The starting design is a 126-residue nanobody (VHH) that lies against a largely helical face of its target, a helix-turn-helix transcriptional regulator from Bacteroidota. All structures and outcomes here are computed rather than measured, so every statement about binding is a prediction from a modelled interface.

Target sequence: MQQENSEELSEREREVLQKIALGKTNKEVANELFISTHTVISHRKNITRKLGIKTVSGLTVYAILNQIISMEDIS

Starting nanobody: QVQLVESGGGLVQAGDSLRLSCAASGRIGDDAIIAWFRQAPGKEREFVAAILWSDGLTYYADSVRGRFTISKDNAKNTVNLRMNSLKSEDTAIYYCAALQASSDDDDEGSKRKLYWGQGTQVTVSS

This is the structural model for those sequences.
Amino acid sequence: MQQENSEELSEREREVLQKIALGKTNKEVANELFISTHTVISHRKNITRKLGIKTVSGLTVYAILNQIISMEDIS
Amino acid sequence: QVQLVESGGGLVQAGDSLRLSCAASGRIGDDAIIAWFRQAPGKEREFVAAILWSDGLTYYADSVRGRFTISKDNAKNTVNLRMNSLKSEDTAIYYCAALQASSDDDDEGSKRKLYWGQGTQVTVSS
Repeated sequence: MQQENSEELSEREREVLQKIALGKTNKEVANELFISTHTVISHRKNITRKLGIKTVSGLTVYAILNQIISMEDIS
Repeated sequence: QVQLVESGGGLVQAGDSLRLSCAASGRIGDDAIIAWFRQAPGKEREFVAAILWSDGLTYYADSVRGRFTISKDNAKNTVNLRMNSLKSEDTAIYYCAALQASSDDDDEGSKRKLYWGQGTQVTVSS
């Protein structure tokens, strides 16, 4: 099955995904990206919808698979 | 905290099969991700396969899909990687890894750490 990219993550969505894959809370993500927690939650919903992945653990594996997080960034 | 020990590596011929095992000592959390990574000489460590501890969902890198199978054994606290149809490009040190919440983090931050085994060498000759 091929999925072409009309549902690719936006640059902002990739930044949000990176931080949730590292285990950051909505508040931490919001503070680091200078956005509201409401906006973080909206990005998470879009990420879940676009990727078809419902769990944080699944999103974390996706981030590793797609090199969105580096092994050195996990601490 | 968890400690991981890989076993099952060796020298095999192209087309052979091999089974790696990762034994975990210590706690594997319900939200843990157990994964295999590999590093070939001169290359960066790359993701191979993962299994979610709670529900057993599996994920594979495209280069191994259909040839490798990751599985877990809850009774033995192990994760296995069955590698079929091995190719010379599969030659690498294979590392077991666990991603789970750190037991040292009491602030409810739920930060995850990536724990690594020491690795097991797989060499595929043509």

Numbering is sequential along each chain, without antibody conventions. The interface is mostly nonpolar. The binder's Ile33 (CDR1), Phe37 and Phe47 (framework), and Ala50, Leu52 and Tyr59 (CDR2) together cover the target's helical Ser57, Thr60, Val61, Ile64 and Leu65. Its Phe37, Leu99 and Leu114 (both CDR3) and framework Trp116 gather around the target's Met71 and Ile74. The backbone of the binder's Asp31 hydrogen-bonds to target Ser57, and its Arg112 to target Thr60. Each trial mutates the running best, initially this design, and is compared with it.

In the first trial, Ala50Val with Gly109Leu is predicted to be strongly unfavorable for binding. Ala50 sits against the target's Val61, while Gly109 in CDR3 only grazes target Gly23. Both mutations add bulk, so crowding at either site is plausible, but the variant has no reliable pose in which to check this.

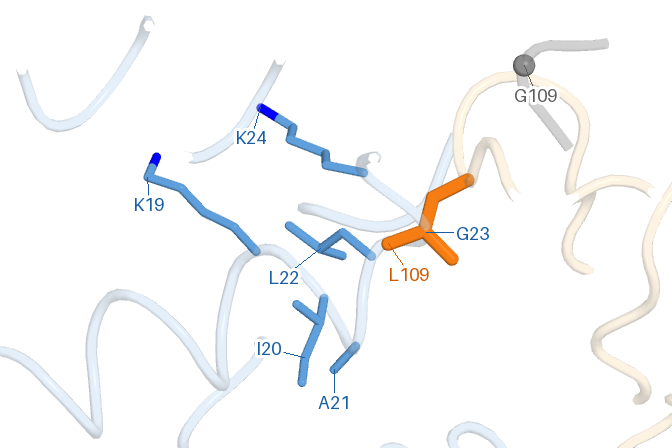
Gly109Leu is laid onto the earlier pose near target Leu22, Gly23 and Lys24, with the old side chain gray, the new one orange and target residues blue. Only one of the repeated predictions is pictured each time, with dashes for its possible hydrogen bonds; the text counts only contacts that most of the models share.

With Glu108Asp, predicted binding stays about level. The CDR3 glutamate has no consistent partner, and the aspartate, shorter but equally charged, merely brushes the target's Thr25. The starting design remains the running best.

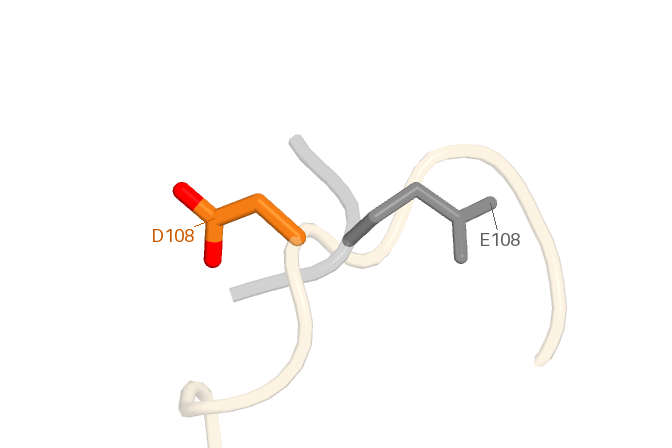
Glu108Asp is shown with no target residue close enough to draw.

In the Gly29Ser variant, the modelled interaction is strengthened, and the mutation is carried forward. Neither residue at this CDR1 position holds a steady contact, and the binder's Leu114 loses its packing on target Ile74. The contacts do not explain the gain, although serine may restrict a loop that glycine leaves flexible.

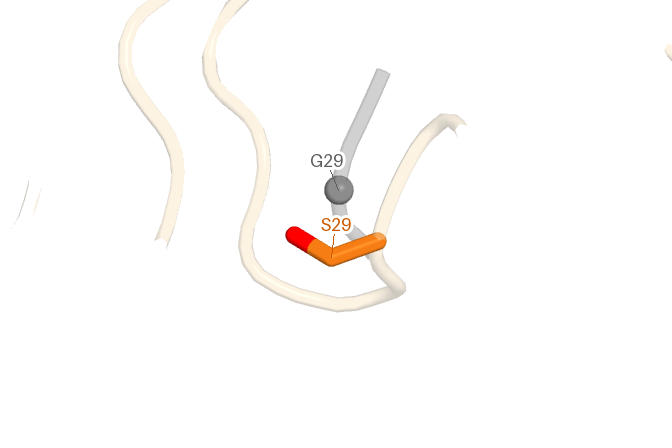
Gly29Ser is shown with no target residue within drawing range.

Evaluated computationally, Asp31Ile with Leu114Met looks like a downgrade. Position 31 loses its backbone hydrogen bond to the target's Ser57. Met114 keeps leucine's contact with target Met71 and also reaches Ile74, while the binder's Arg112 settles against target Gly23. The added packing brings no net benefit, but neither mutation can be singled out.

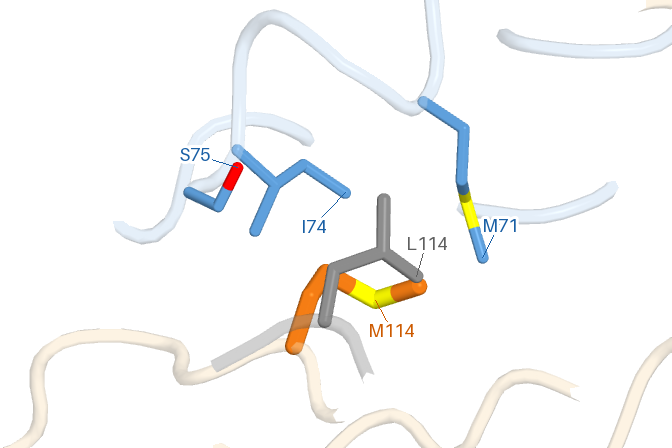
Leu114Met is shown beside target Met71, Ile74 and Ser75.

Glu108Asp with Ser110Ile makes for a better predicted binder, and both are kept. Neither CDR3 position had a steady partner. Now Ile110 packs against the target's Val56, a natural pairing of branched hydrocarbons, and Asp108 rests on the target's Thr25 and Asn26, hydrogen-bonding to the asparagine's side chain and backbone. The binder's Lys111 gains packing and a backbone partner at target Gly23, and its Leu99 reaches target Met71. Its Tyr59 leaves target Leu65, and its Arg112 gives up bonds to target Ala21 and Thr60, now bonding to Ser57. Since Glu108Asp alone was neutral earlier, isoleucine may seat the loop so that the aspartate can engage.

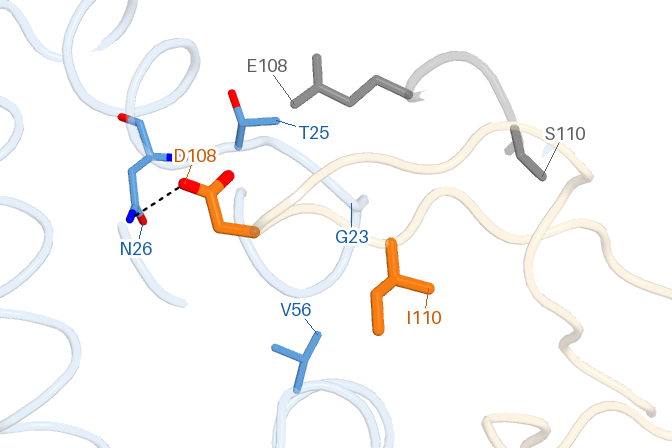
Glu108Asp and Ser110Ile are shown near target Gly23, Thr25, Asn26 and Val56, with the old binder laid onto the new pose.

Together, Ile33Tyr, Asp108Val and Arg112Pro render the binder far less adherent in the prediction, with no dependable pose. They put a large ring where isoleucine fits against the target's Ser57, Thr60 and Val61, and remove the side chains that bond to target Asn26 and Ser57. Any of these could account for the loss.

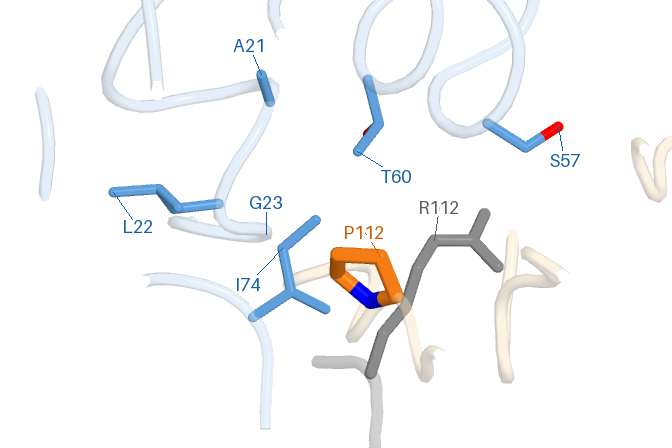
Arg112Pro is shown near target Ala21, Gly23, Ser57 and Thr60.

Asp108Leu with Arg112His is predicted to be highly unfavorable, and the complex cannot be placed with confidence. Leucine cannot reproduce aspartate's side-chain hydrogen bonds at the target's Asn26, and histidine may be too short to reach target Ser57 as arginine does.

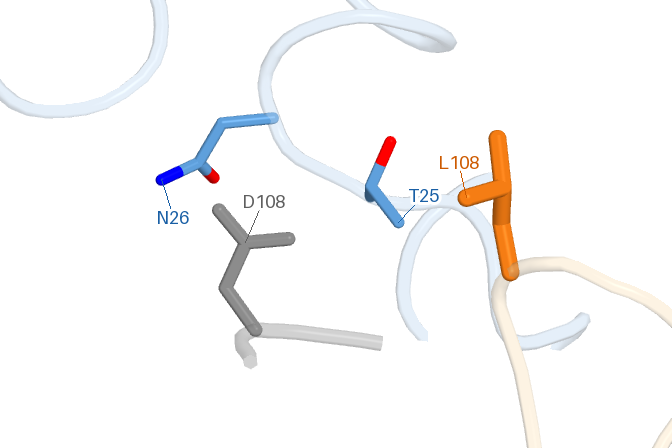
Asp108Leu is laid onto the earlier pose beside target Thr25 and Asn26.

Given Ile33Leu and Leu52Phe, predicted binding drops sharply, again without a trustworthy pose. Both original residues lie against the target's Ser57, with Ile33 extending to target Thr60 and Val61. As the replacements are still hydrophobic, the likely problem is shape, whether altered branching or the larger ring.

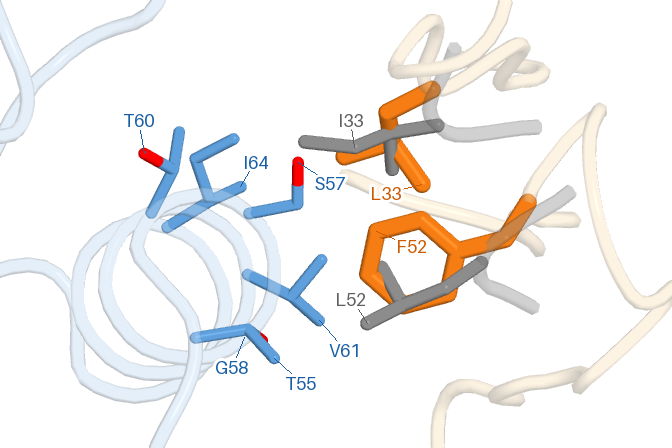
Leu52Phe and Ile33Leu are shown near target Ser57, Thr60 and Val61.

In the variant with Leu99Phe and Asp108Leu, the modelled interaction is greatly weakened. Phe99 keeps the target's Ile74 but trades Met71 for Thr60, and Leu108 only skims target Asn26, without hydrogen bonds. The binder's Phe37, Phe47 and Ile110 lose target Ile64, Val61 and Val56, respectively, and its Glu44 approaches the like-charged target Glu72. New packing by the binder's Tyr59 and Arg112 apparently cannot offset such widespread disruption.

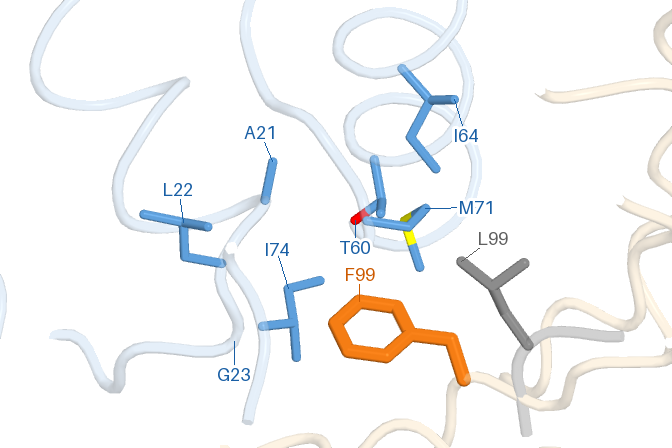
Leu99Phe is shown among target Thr60, Ile64, Met71 and Ile74.

By calculation, Gly109Ala with Leu114Ala looks like an upgrade, and it becomes the running best. Where glycine brushed the target's Gly23 to Thr25 loop, alanine packs on Thr25. Ala114 gives up leucine's packing on target Met71, retaining only glancing contacts. The binder's Leu99 also loses target Ile74, and its Lys111 loses target Gly23. A methyl group at 109 may fit and steady the loop, though its share of the gain is not isolated.

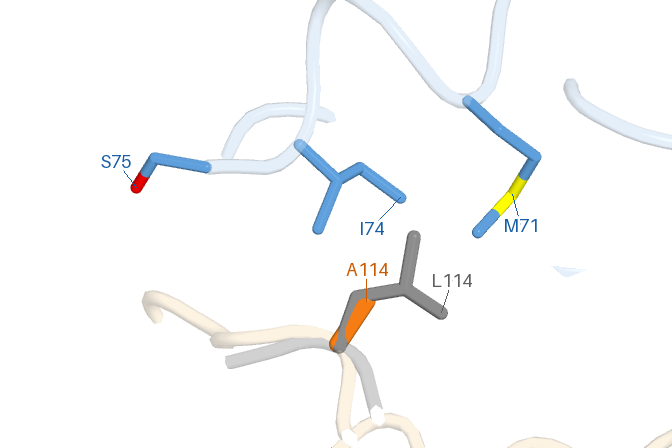
Leu114Ala is shown beside target Met71, Ile74 and Ser75.

Against the target, Leu52Trp with Ile110Phe makes for a much worse predicted binder, with no credible pose. Aromatic rings replace the aliphatic side chains resting on the target's Ser57 and Val56. These adjacent helical residues may leave too little room for them.

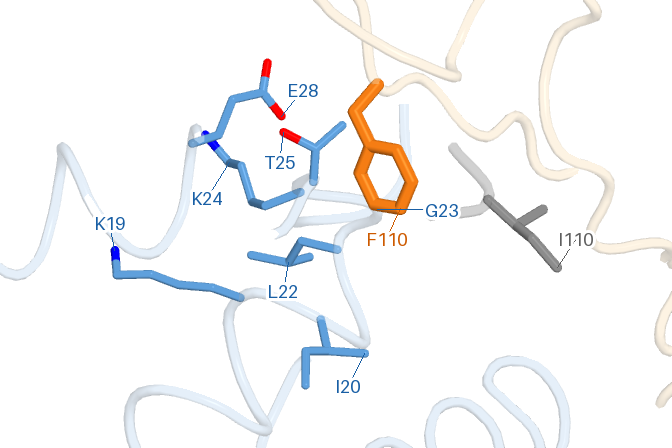
Ile110Phe is laid onto the earlier pose near target Gly23, Lys24, Thr25 and Glu28.

Asp106Tyr, Asp108Val and Ala114Asn leave the binder far less adherent in the model. In the running best, CDR3's Asp106 lies on the target's Thr25, and Asp108 has an additional hydrogen bond from its backbone to target Arg44. Tyr106 packs on that arginine instead, and Asn114 bonds to the backbone of target Ile74, but Val108 retains only a faint touch on Thr25. Losing the aspartate's bonds plausibly outweighs the new contacts.

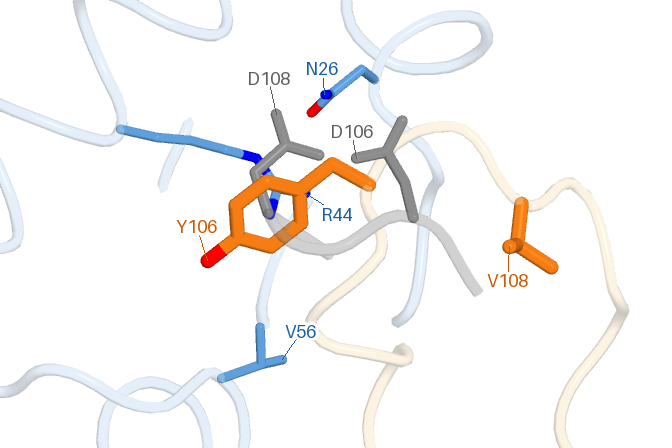
Asp108Val and Asp106Tyr are shown near target Asn26, Arg44 and Val56, with the old binder laid onto the new pose.

Ser103Gly is predicted to be roughly neutral for binding and is not kept. Neither residue engages the target consistently, which fits a CDR3 position whose side chain contributes little.

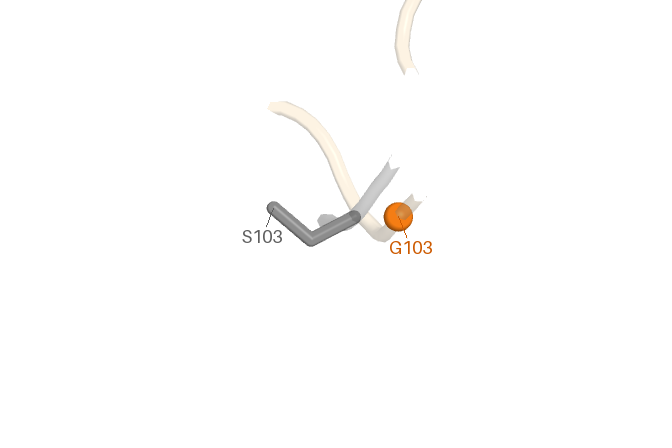
Ser103Gly is shown with no target residue near enough to appear.

With Ala101Pro, Asp105Thr and Lys113Arg, all in CDR3, predicted binding rises, and the three are carried forward. Positions 101 and 105 lack steady contacts before and after, and Arg113, like the lysine, only grazes the target's Ile74 and Ser75. The binder's Lys111 regains packing on target Gly23, while its Asp31 loses the bond to target Ser57. These contacts hardly explain the gain; a stiffer or less acidic loop might.

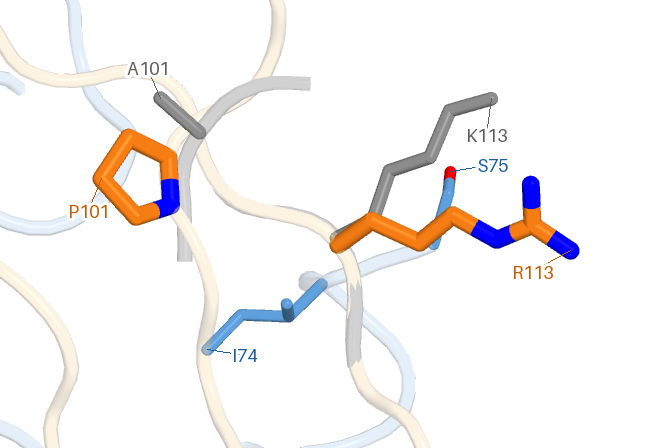
Lys113Arg and Ala101Pro are shown with target Ile74 and Ser75.

In the Arg112Pro variant, the computed interaction is severely weakened. Proline packs on the target's Ile74 but cannot donate arginine's hydrogen bond to target Ser57. The binder's Asp108 also loses its bonds to target Asn26, although its Asp31 recovers the bond to Ser57. Because this mutation stands alone, it suggests that position 112 also supports the surrounding loop, through the arginine side chain or a backbone shape that proline disallows.

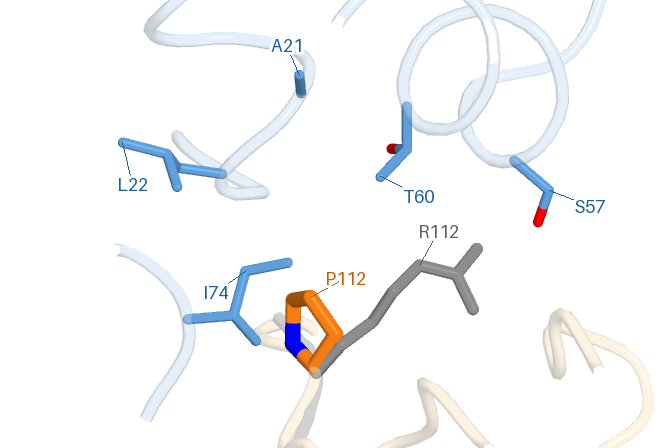
Arg112Pro is shown near target Ala21, Leu22, Ser57, Thr60 and Ile74.

Assessed computationally, Ile110Val with Lys111Thr looks like a major downgrade. The shorter Val110 no longer packs on the target's Val56, and Thr111 replaces lysine's packing on target Gly23 with slight contacts there and at Leu22. The unchanged Asp108 loses both packing and hydrogen bonds at target Asn26, again suggesting that it depends on its loop neighbours.

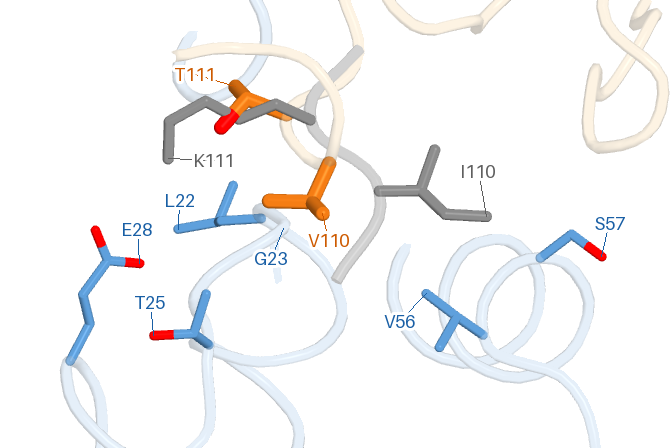
Lys111Thr and Ile110Val are shown near target Leu22, Gly23, Thr25 and Val56.

Leu52Lys, Asp108Val and Ile110Phe make for a far worse predicted binder, whose placement is uncertain. They introduce a charge where leucine meets the target's Ser57, remove the carboxylate at target Asn26, and enlarge the residue facing target Val56. Their individual costs cannot be separated.

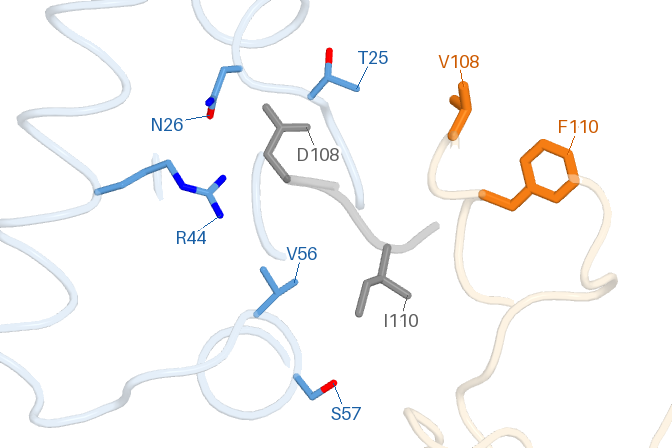
Asp108Val and Ile110Phe are laid onto the earlier pose near target Thr25, Asn26, Arg44 and Val56.

Tyr59Leu, Asp108Gly and Arg113Lys render the binder much less adherent in the prediction, and the pose shifts. Leu59 extends tyrosine's contact with the target's Val61 to Ile64 and Leu65, but the binder's Phe37 and Phe47 lose Ile64, and Phe47 also leaves Val61, reaching target Met71 instead. Gly108 keeps only the backbone bond to target Arg44, and Lys113 has no steady contact. Broader packing at one position seemingly cannot replace the lost loop and framework contacts.

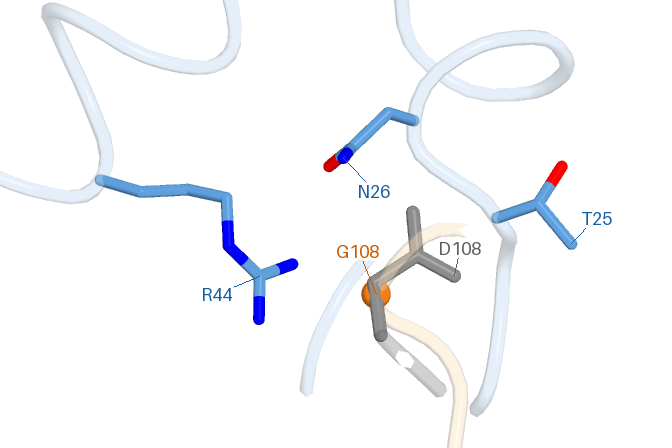
Asp108Gly is shown beside target Thr25, Asn26 and Arg44.

The best design overall carries Gly29Ser, Ala101Pro, Asp105Thr, Glu108Asp, Gly109Ala, Ser110Ile, Lys113Arg and Leu114Ala. It is predicted to bind far better than the start, with a confidently modelled interface.

Final nanobody: QVQLVESGGGLVQAGDSLRLSCAASGRISDDAIIAWFRQAPGKEREFVAAILWSDGLTYYADSVRGRFTISKDNAKNTVNLRMNSLKSEDTAIYYCAALQPSSDTDDDAIKRRAYWGQGTQVTVSS

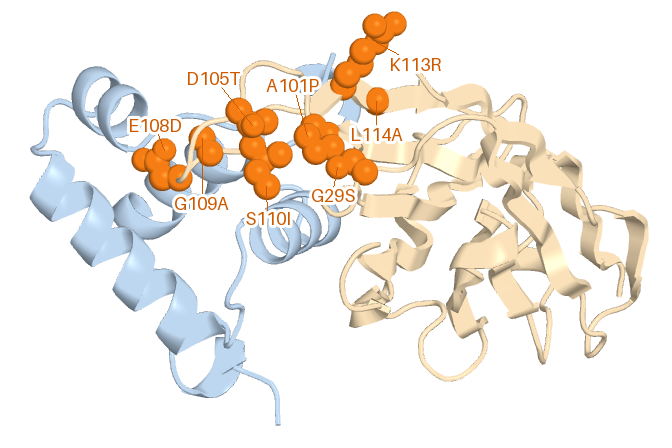
The final complex is shown with the target pale blue, the binder pale orange and side chains differing from the start as orange spheres.

For this target, the predictions favor a close-fitting nonpolar surface over the helical residues from Ser57 to Leu65 and over Met71. The binder supplies it with aliphatic Ile33, Leu52 and Leu99, small Ala50, and aromatic Phe37, Phe47, Tyr59 and Trp116. They also favor a CDR3 that grips the neighbouring, more polar patch: Asp108 bonding to target Asn26 and Arg44, Asp106 and a small Ala109 on target Thr25, Ile110 on target Val56, Lys111 on target Gly23, and Arg112 bonding to target Ser57. Binder position 114 needs no large side chain, and positions without steady contacts, such as 29, can still matter.

The clearest thing to avoid is proline at binder position 112. The predictions also disfavor nonpolar residues or glycine at 108, extra bulk at 33, 50, 52 or 99, and either shrinking or enlarging Ile110, although those mutations appear only in combinations. Throughout, they favor preserving the fit of the helical face and the CDR3 hydrogen bonds over adding hydrophobic bulk.